# Tuning a nanobody against a pentapeptide repeat protein

The target was a pentapeptide repeat-containing protein from *Nostoc sphaeroides*, or possibly one domain of it: MRPHTAFRLCLYSSQKLQGANLVGALLFEVDLSEADLTGVDLTEAHLEKASLQGATLKGASFDSAELLQTNLSGADLTRADLSFTRLKEAIIFDTKFQDACYNRLTKFSQGFDPVSAGMRWIDID

The starting nanobody, numbered sequentially rather than by an antibody scheme, was: QVQLVESGGGLVQPGGSLRLSCAASGSIGRVLSRGWYRQAPGKQRELVAHIHGLGSTYYADSVKGRFTISRDNAKNTVYLQMNSLKPEDTAVYYCNEQSKKRLGGGYGGFEFYNSWGQGTQVTVSS

Backbone model:
Amino acid sequence: MRPHTAFRLCLYSSQKLQGANLVGALLFEVDLSEADLTGVDLTEAHLEKASLQGATLKGASFDSAELLQTNLSGADLTRADLSFTRLKEAIIFDTKFQDACYNRLTKFSQGFDPVSAGMRWIDID
Amino acid sequence: QVQLVESGGGLVQPGGSLRLSCAASGSIGRVLSRGWYRQAPGKQRELVAHIHGLGSTYYADSVKGRFTISRDNAKNTVYLQMNSLKPEDTAVYYCNEQSKKRLGGGYGGFEFYNSWGQGTQVTVSS
């Protein structure tokens, strides 16, 4: 289990972080472009202005994560959990959302339609 | 398996207060939220309030400012304090827990589950 520590990672393309526990991580402006973040736990993480461009995020958890102005262009969020996630002003050009989950408290960029993106609604009607 | 047991319902005069409790036992996965729904006769079940596993809260507009949801993690119990009750609040109140499990060794996504209590009647006499 990762303690609540703030630090800045020095990363390179295609960094392998599969299944990593990044709960509560402070990742402001971090460059994780092209990283393998399959199955990562980013619950409560702060990714404001970070780059996840082209990253693999299949099955990742973003529960309660903050992604204000995060670059997700070309990222693969297939089957990710985006419940309670704040994605306002995120860059989502060519981002895959197939079967990713969302709820009534997920905040998307203006004009984004999660149904058209193939996302799954998980709230009780 | 999760079992949810509500208590605290009853008959109250308009303007009165009640406190509902929901004790949970068992586990089906990681708790995403717990909350209260209600259903009046002839109406659809509606969300009243919920609390996220990490502490944030949501209230329906019809109860905002009058109802407060809280929890005691040590007792695995959520509470709904209902103040300034109105006849329109008359309903059966159900405790709900939504939880999730990761599928397929962490890469297959998530399965979500809903568990329900049997309900407790709240009646606000007119």
């Amino acid at each position: 289990m990762r303690p609540h520590t703030a630090f800045r990672l020095c990363l390179y393309s295609s960094q392998k972080l599969q299944g990593a526990n990044l709960v509560g991580a402070l990742l402001f402006e971090v460059d994780l472009s092209e990283a393998d973040l399959t199955g990562v736990d980013l619950t409560e993480a702060h990714l404001e202005k970070a780059s996840l461009q082209g990253a693999t995020l299949k099955g990742a958890s973003f529960d309660s994560a903050e992604l204000l102005q995060t670059n997700l262009s070309g990222a693969d969020l297939t089957r990710a959990d985006l419940s309670f996630t704040r994605l306002k002003e995120a860059i989502i050009f060519d981002t895959k959302f197939q079967d990713a989950c969302y709820n009534r408290l997920t905040k998307f960029s203006q004009g984004f339609d999660p149904v058209s993106a193939g996302m799954r609604w998980i709230d009780i009607d | 398996q999760v079992q949810l047991v509500e208590s605290g319902g009853g008959l109250v005069q308009p303007g009165g207060s009640l406190r509902l409790s929901c004790a949970a036992s068992g586990s089906i996965g990681r708790v995403l939220s717990r909350g209260w729904y209600r259903q009046a006769p002839g109406k659809q079940r509606e969300l009243v309030a919920h609390i996220h596993g990490l502490g944030s809260t949501y209230y329906a507009d019809s109860v905002k400012g009058r109802f407060t949801i809280s929890r005691d993690n040590a007792k695995n119990t959520v509470y709904l304090q209902m103040n300034s009750l109105k006849p329109e609040d008359t309903a059966v109140y159900y405790c709900n827990e939504q939880s999730k499990k990761r599928l397929g060794g962490g890469y297959g996504g998530f399965e979500f589950y809903n568990s329900w209590g049997q309900g407790t009647q709240v009646t606000v006499s007119s």

The site lay across target loops that mix acidic residues (D41, E44, D63, D81) with hydrophobic ones (F84, C101, I122, I124). Nanobody R30, in the first binding loop (CDR1), formed a salt bridge with target D41, while H52 and L54 in CDR2 rested on target F84 and E44. In CDR3, K100 paired with target D81, F110 lay against that same aspartate, and F112 covered target C101 and I122.

All structures and binding effects here are model predictions, and experiments might show something different. Each mutant was built on the best design so far, called the parent sequence, and swaps always refer to the nanobody.

## 1. R30→S and Y58→W

Predicted affinity was essentially unchanged, so neither swap was kept. Serine gave up the salt bridge to target D41, while tryptophan in CDR2 leaned on target R104 and L105, where tyrosine had only grazed L105. The effects may have cancelled, or both may have been small.

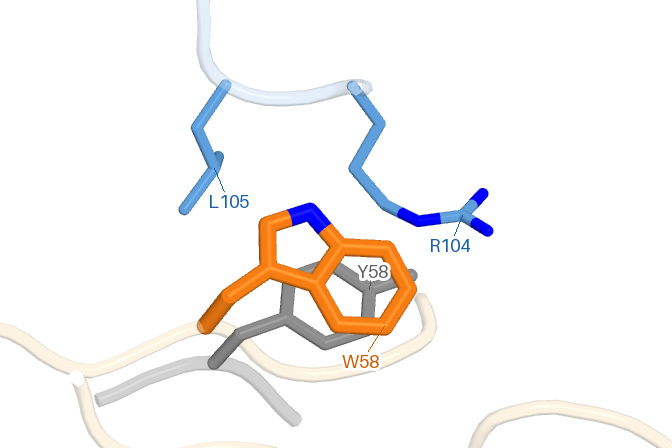
Y58→W beside target R104 and L105, with the old side chain gray, the new one orange and target residues blue. Each close-up shows one of several predicted models, with close polar atoms joined by dashes; the text counts only contacts that most of the models share.

## 2. G106→L and N114→H

This CDR3 mutant was a better predicted binder and became the parent sequence. Glycine had hardly reached the target, whereas leucine lay across target Q18, G19 and G39, where the glycines plausibly leave room for it. Position 114 traded packing against target I124 for a hydrogen bond to the D123 backbone. The pose also shifted, and neither swap can take sole credit.

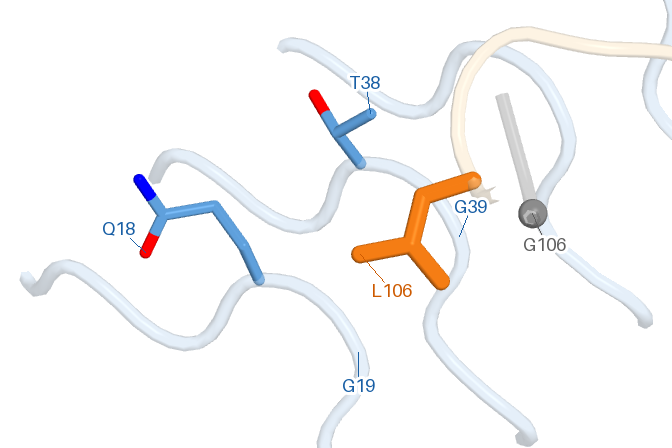
G106→L with target Q18, G19, T38 and G39.

## 3. L32→W and H50→D

The pair was predicted to impair binding and was dropped. Tryptophan in CDR1 added a hydrogen bond to target D63 and packing against F84 and I124. In CDR2, however, position 50 lost its packing and hydrogen bond with target D125. That loss, with one acid now near another, may have outweighed the gains.

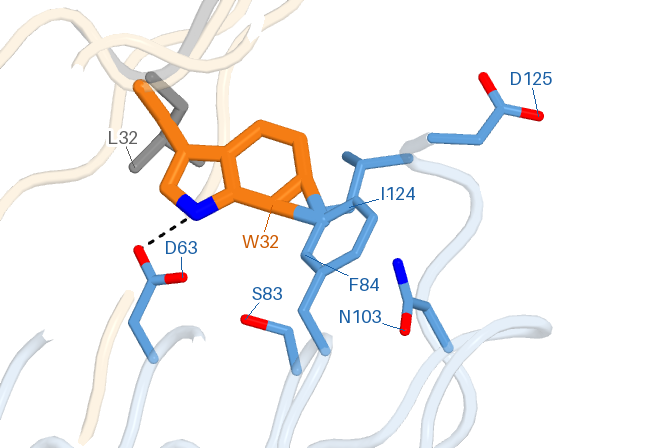
L32→W among target D63, F84 and I124.

## 4. L106→F and Y113→F

This mutant scored level with the parent sequence, which stayed in place. Phenylalanine 106 covered much the same patch as leucine, exchanging target Q18 for T38, and position 113 still only brushed target I124. Extra bulk at 106 apparently offered little.

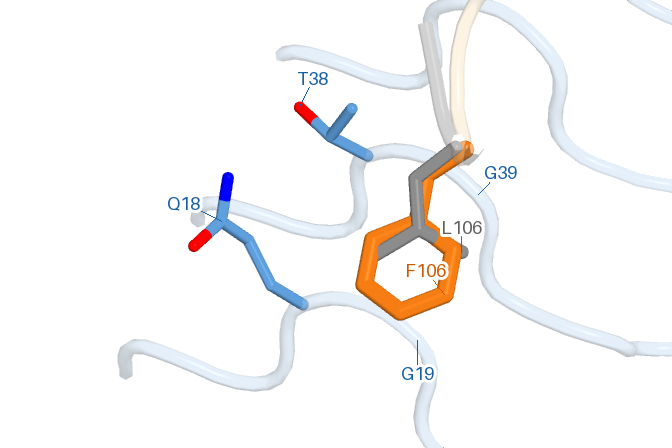
L106→F with target Q18, G19, T38 and G39.

## 5. Y107→E, F110→D, E111→Q and F112→W

Predicted affinity was far lower, and these CDR3 swaps were discarded. F110 had packed against target D81, so aspartate there brought two negative charges together, a likely penalty. W112 retained most of the old packing, and position 111 had little contact to lose. A new salt bridge from E107 to target R79 evidently did not compensate.

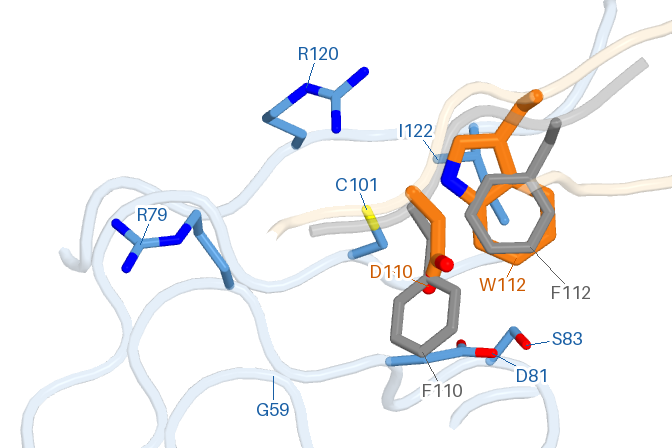
F112→W and F110→D near target D81, C101, R120 and I122.

## 6. R30→Y, G108→P, G109→Y and Y113→H

The mutant scored far below the parent sequence and was rejected. It could not be placed reliably on the target, so its contacts are unknown. Besides removing the arginine that paired with target D41, it replaced two glycines whose flexibility may help CDR3 fit.

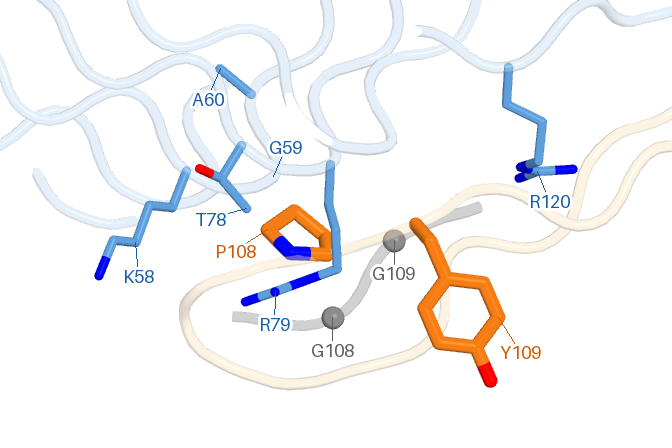
G108→P and G109→Y, laid onto the parent sequence's pose near target G59 and R79.

## 7. R30→G, L32→I, F110→S and F112→R

These swaps were predicted to destabilize the complex severely, and none was kept. No dependable pose emerged. The two phenylalanines had together covered target D81, C101, I122 and I124, a surface that a small serine and a charged arginine probably fit poorly. The CDR1 swaps may also have contributed.

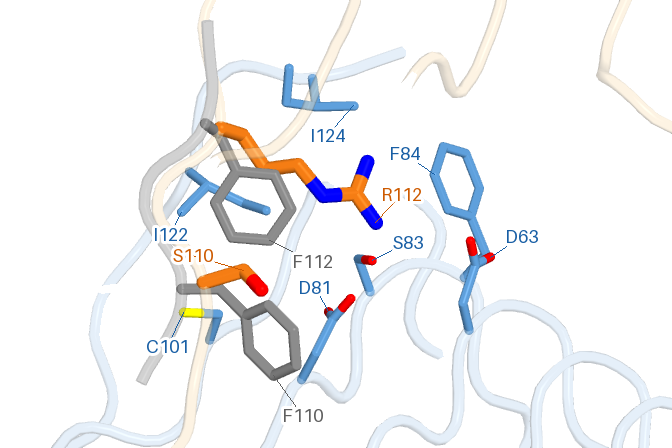
F112→R and F110→S, overlaid on the parent sequence's pose by target D81, C101 and I122.

## 8. K100→R, G108→K, E111→D and F112→D

This was a much poorer predicted binder, with no trustworthy pose, and was set aside. K100 had hydrogen-bonded to target S61 and paired with D81, and arginine preserves its charge but not its geometry. Aspartate at 112 would replace a well-packed ring with an acid near target D81.

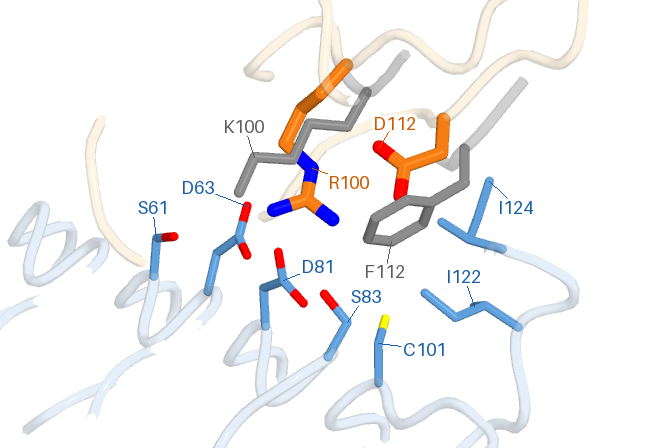
K100→R and F112→D, placed on the parent sequence's pose near target S61, D81 and C101.

## 9. F112→R and H114→Y

Predicted affinity fell sharply, so the parent sequence stood. The swaps removed the ring against target C101 and I122 and the histidine bonded to the target D123 backbone, leaving the pose uncertain. F112 was a recurring suspect, though it had never been changed alone.

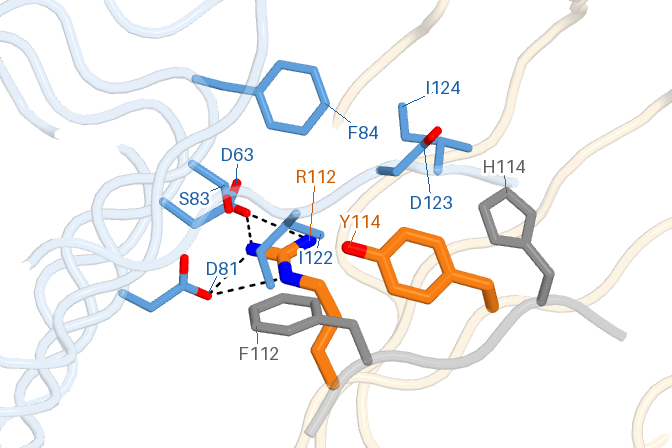
F112→R and H114→Y with target D81, I122, D123 and I124.

## 10. H50→N, Q98→R, K100→Y and G109→E

Together these were predicted to impair binding greatly, and they were dropped. Tyrosine could not reproduce the salt bridge from K100 to target D81, and two residues that had held the target D125 backbone, H50 and Q98, were also gone. Without a reliable pose, the cause remained open.

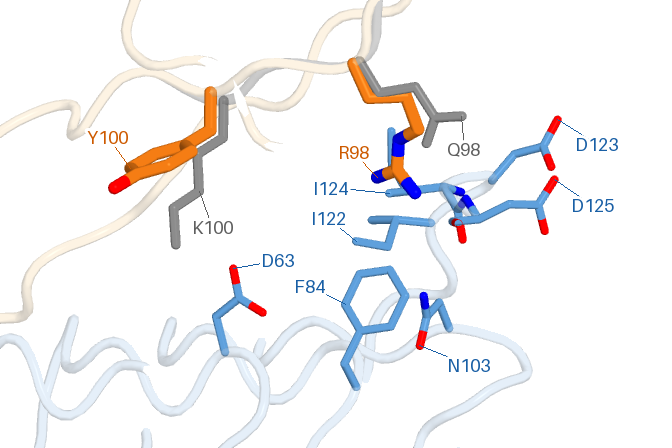
Q98→R and K100→Y, superimposed on the parent sequence's pose near target D63, F84 and D125.

## 11. L106→G and G109→D

The mutant scored below the parent sequence and was not retained. Returning to glycine vacated the patch at target Q18, G19 and G39. D109 gained a salt bridge to target R79, but the pose shifted and nanobody Y107 lost its backbone hydrogen bond to that arginine. The result was consistent with a useful role for leucine at 106.

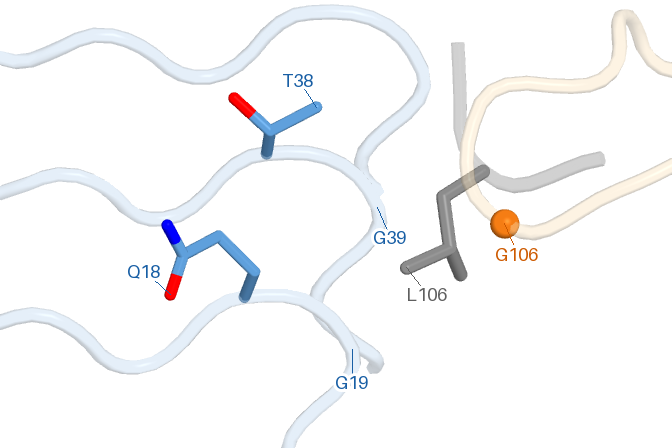
L106→G beside target Q18, G19, T38 and G39.

## 12. Y107→I and F110→S

A far poorer predicted binder resulted, and it was discarded. Y107 had rested on target T38 and F110 on target D81, while their backbones bonded to target R79 and R120. The mutant had no convincing pose, perhaps because the smaller side chains no longer seated this stretch of CDR3.

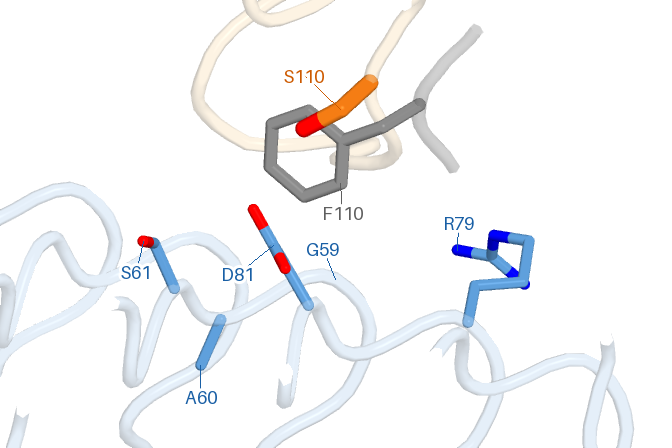
F110→S near target A60, S61, R79 and D81.

## 13. R102→G and L106→A

This pair was predicted to destabilize the complex substantially and was rejected. Glycine removed the side chain that had bonded to the target G59 backbone, and alanine shortened the one covering target G19 and G39. CDR3 may have lost two neighbouring supports, although the pose was too uncertain to tell.

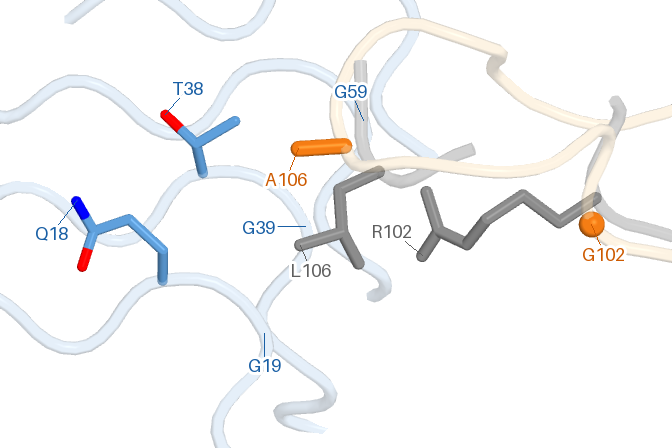
L106→A and R102→G with target G19, G39 and G59.

## 14. H52→F and Y107→H

Predicted affinity was higher, and both swaps entered the parent sequence. F52 stayed against target F84 and packed against D125 instead of hydrogen-bonding to it. H107 kept the backbone bond to target R79 but lost the packing on T38. A more hydrophobic ring may suit target F84, but the contacts do not clearly explain the gain.

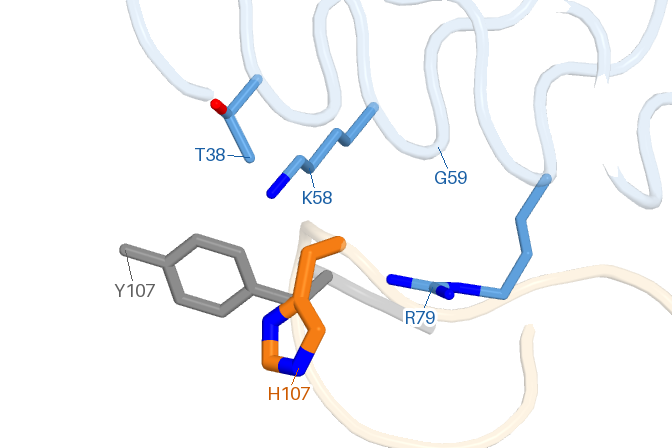
Y107→H beside target T38, K58, G59 and R79.

## 15. L32→K, H50→L, S56→R and G108→N

These swaps were predicted to improve binding, and all were carried forward. Where L32 had made only glancing contact, lysine formed salt bridges with target D63 and D81 and a hydrogen bond to S83, a natural match for that acidic patch. L50 settled against target F84. R56, unlike serine, reached the target S64 backbone, though close to the like charge of target R86, while position 108 remained peripheral.

The pose shifted too, letting the CDR2 backbone bond to target E44. The lysine is an attractive explanation, but it was never tested alone.

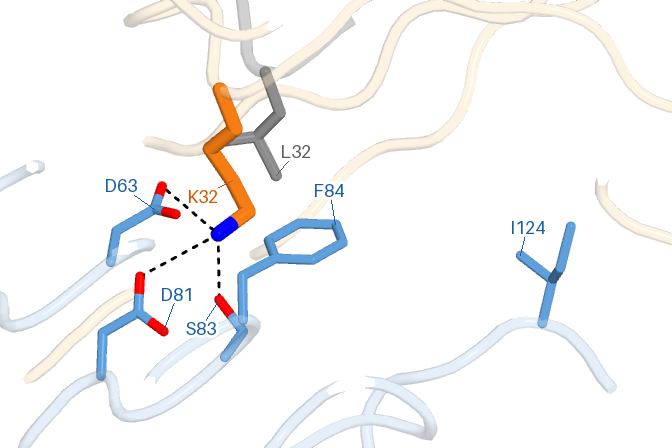
L32→K among target D63, D81 and S83.

## 16. L54→D, R56→I, R102→Y and F110→S

The mutant scored far below the new parent sequence and was dropped. Its pose was unreliable, but aspartate at 54 would face acidic target E44. Two arginines that had bonded to the target backbone were also lost, along with the ring on target A60 and D81.

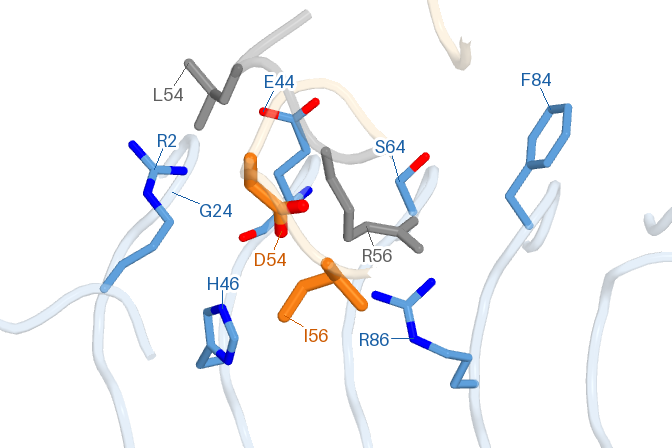
L54→D and R56→I near target E44, S64 and R86.

## 17. R30→M and F112→N

Predicted affinity was much lower, leaving the parent sequence unchanged. Methionine lost the salt bridge to target D41, and asparagine lost the packing against target D81, C101 and I122. Nanobody K100 switched from target D81 to D41. Since losing R30 was tolerated in mutant 1, F112→N was the likelier cause.

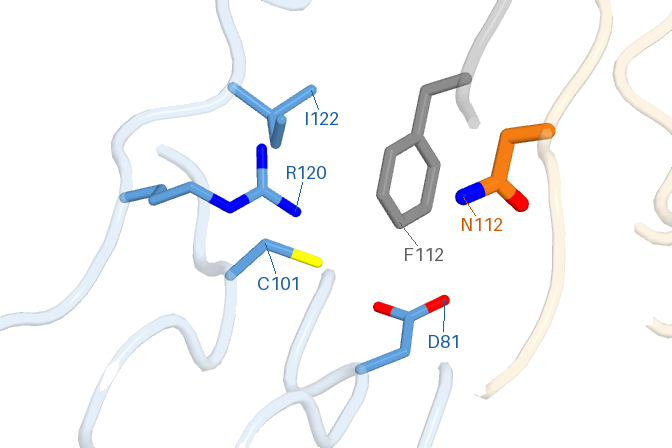
F112→N with target D81, C101, R120 and I122.

## The final design and what the target favors

Mutant 15 was the best overall, a far better predicted binder than the start, with a moderately confident modelled interface. It carried L32→K, H50→L, H52→F, S56→R, G106→L, Y107→H, G108→N and N114→H.

Its sequence was: QVQLVESGGGLVQPGGSLRLSCAASGSIGRVKSRGWYRQAPGKQRELVALIFGLGRTYYADSVKGRFTISRDNAKNTVYLQMNSLKPEDTAVYYCNEQSKKRLGGLHNGFEFYHSWGQGTQVTVSS

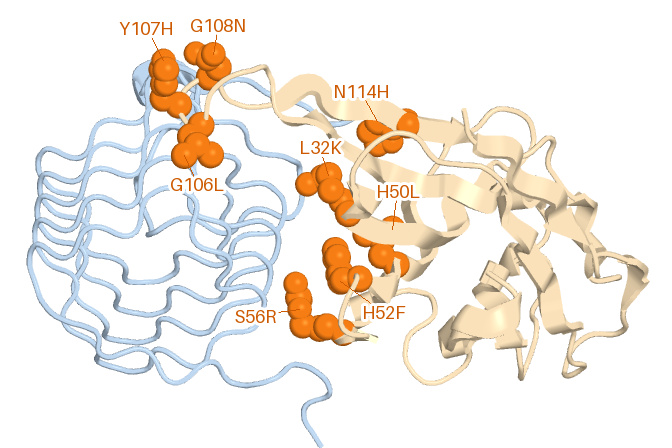
The final complex, with the target pale blue, the nanobody pale orange and side chains that differ from the start as orange spheres.

The predictions favor phenylalanine at nanobody positions 110 and 112, covering target A60, D81, C101 and I122. Every mutant that replaced either scored far lower, although always alongside other swaps. They also favor lysines at 32 and 100 facing the acidic patch of target D63 and D81, and hydrophobic residues at 50 and 52 against target F84. Along the target's glycine-rich loops, they favor leucine or phenylalanine at 106, with R102 bonding to the backbone nearby.

The same predictions argue against placing acids near target D81, E44 or D125, shrinking the CDR3 side chains that pack against the target, or giving up that packing for an extra salt bridge to target R79.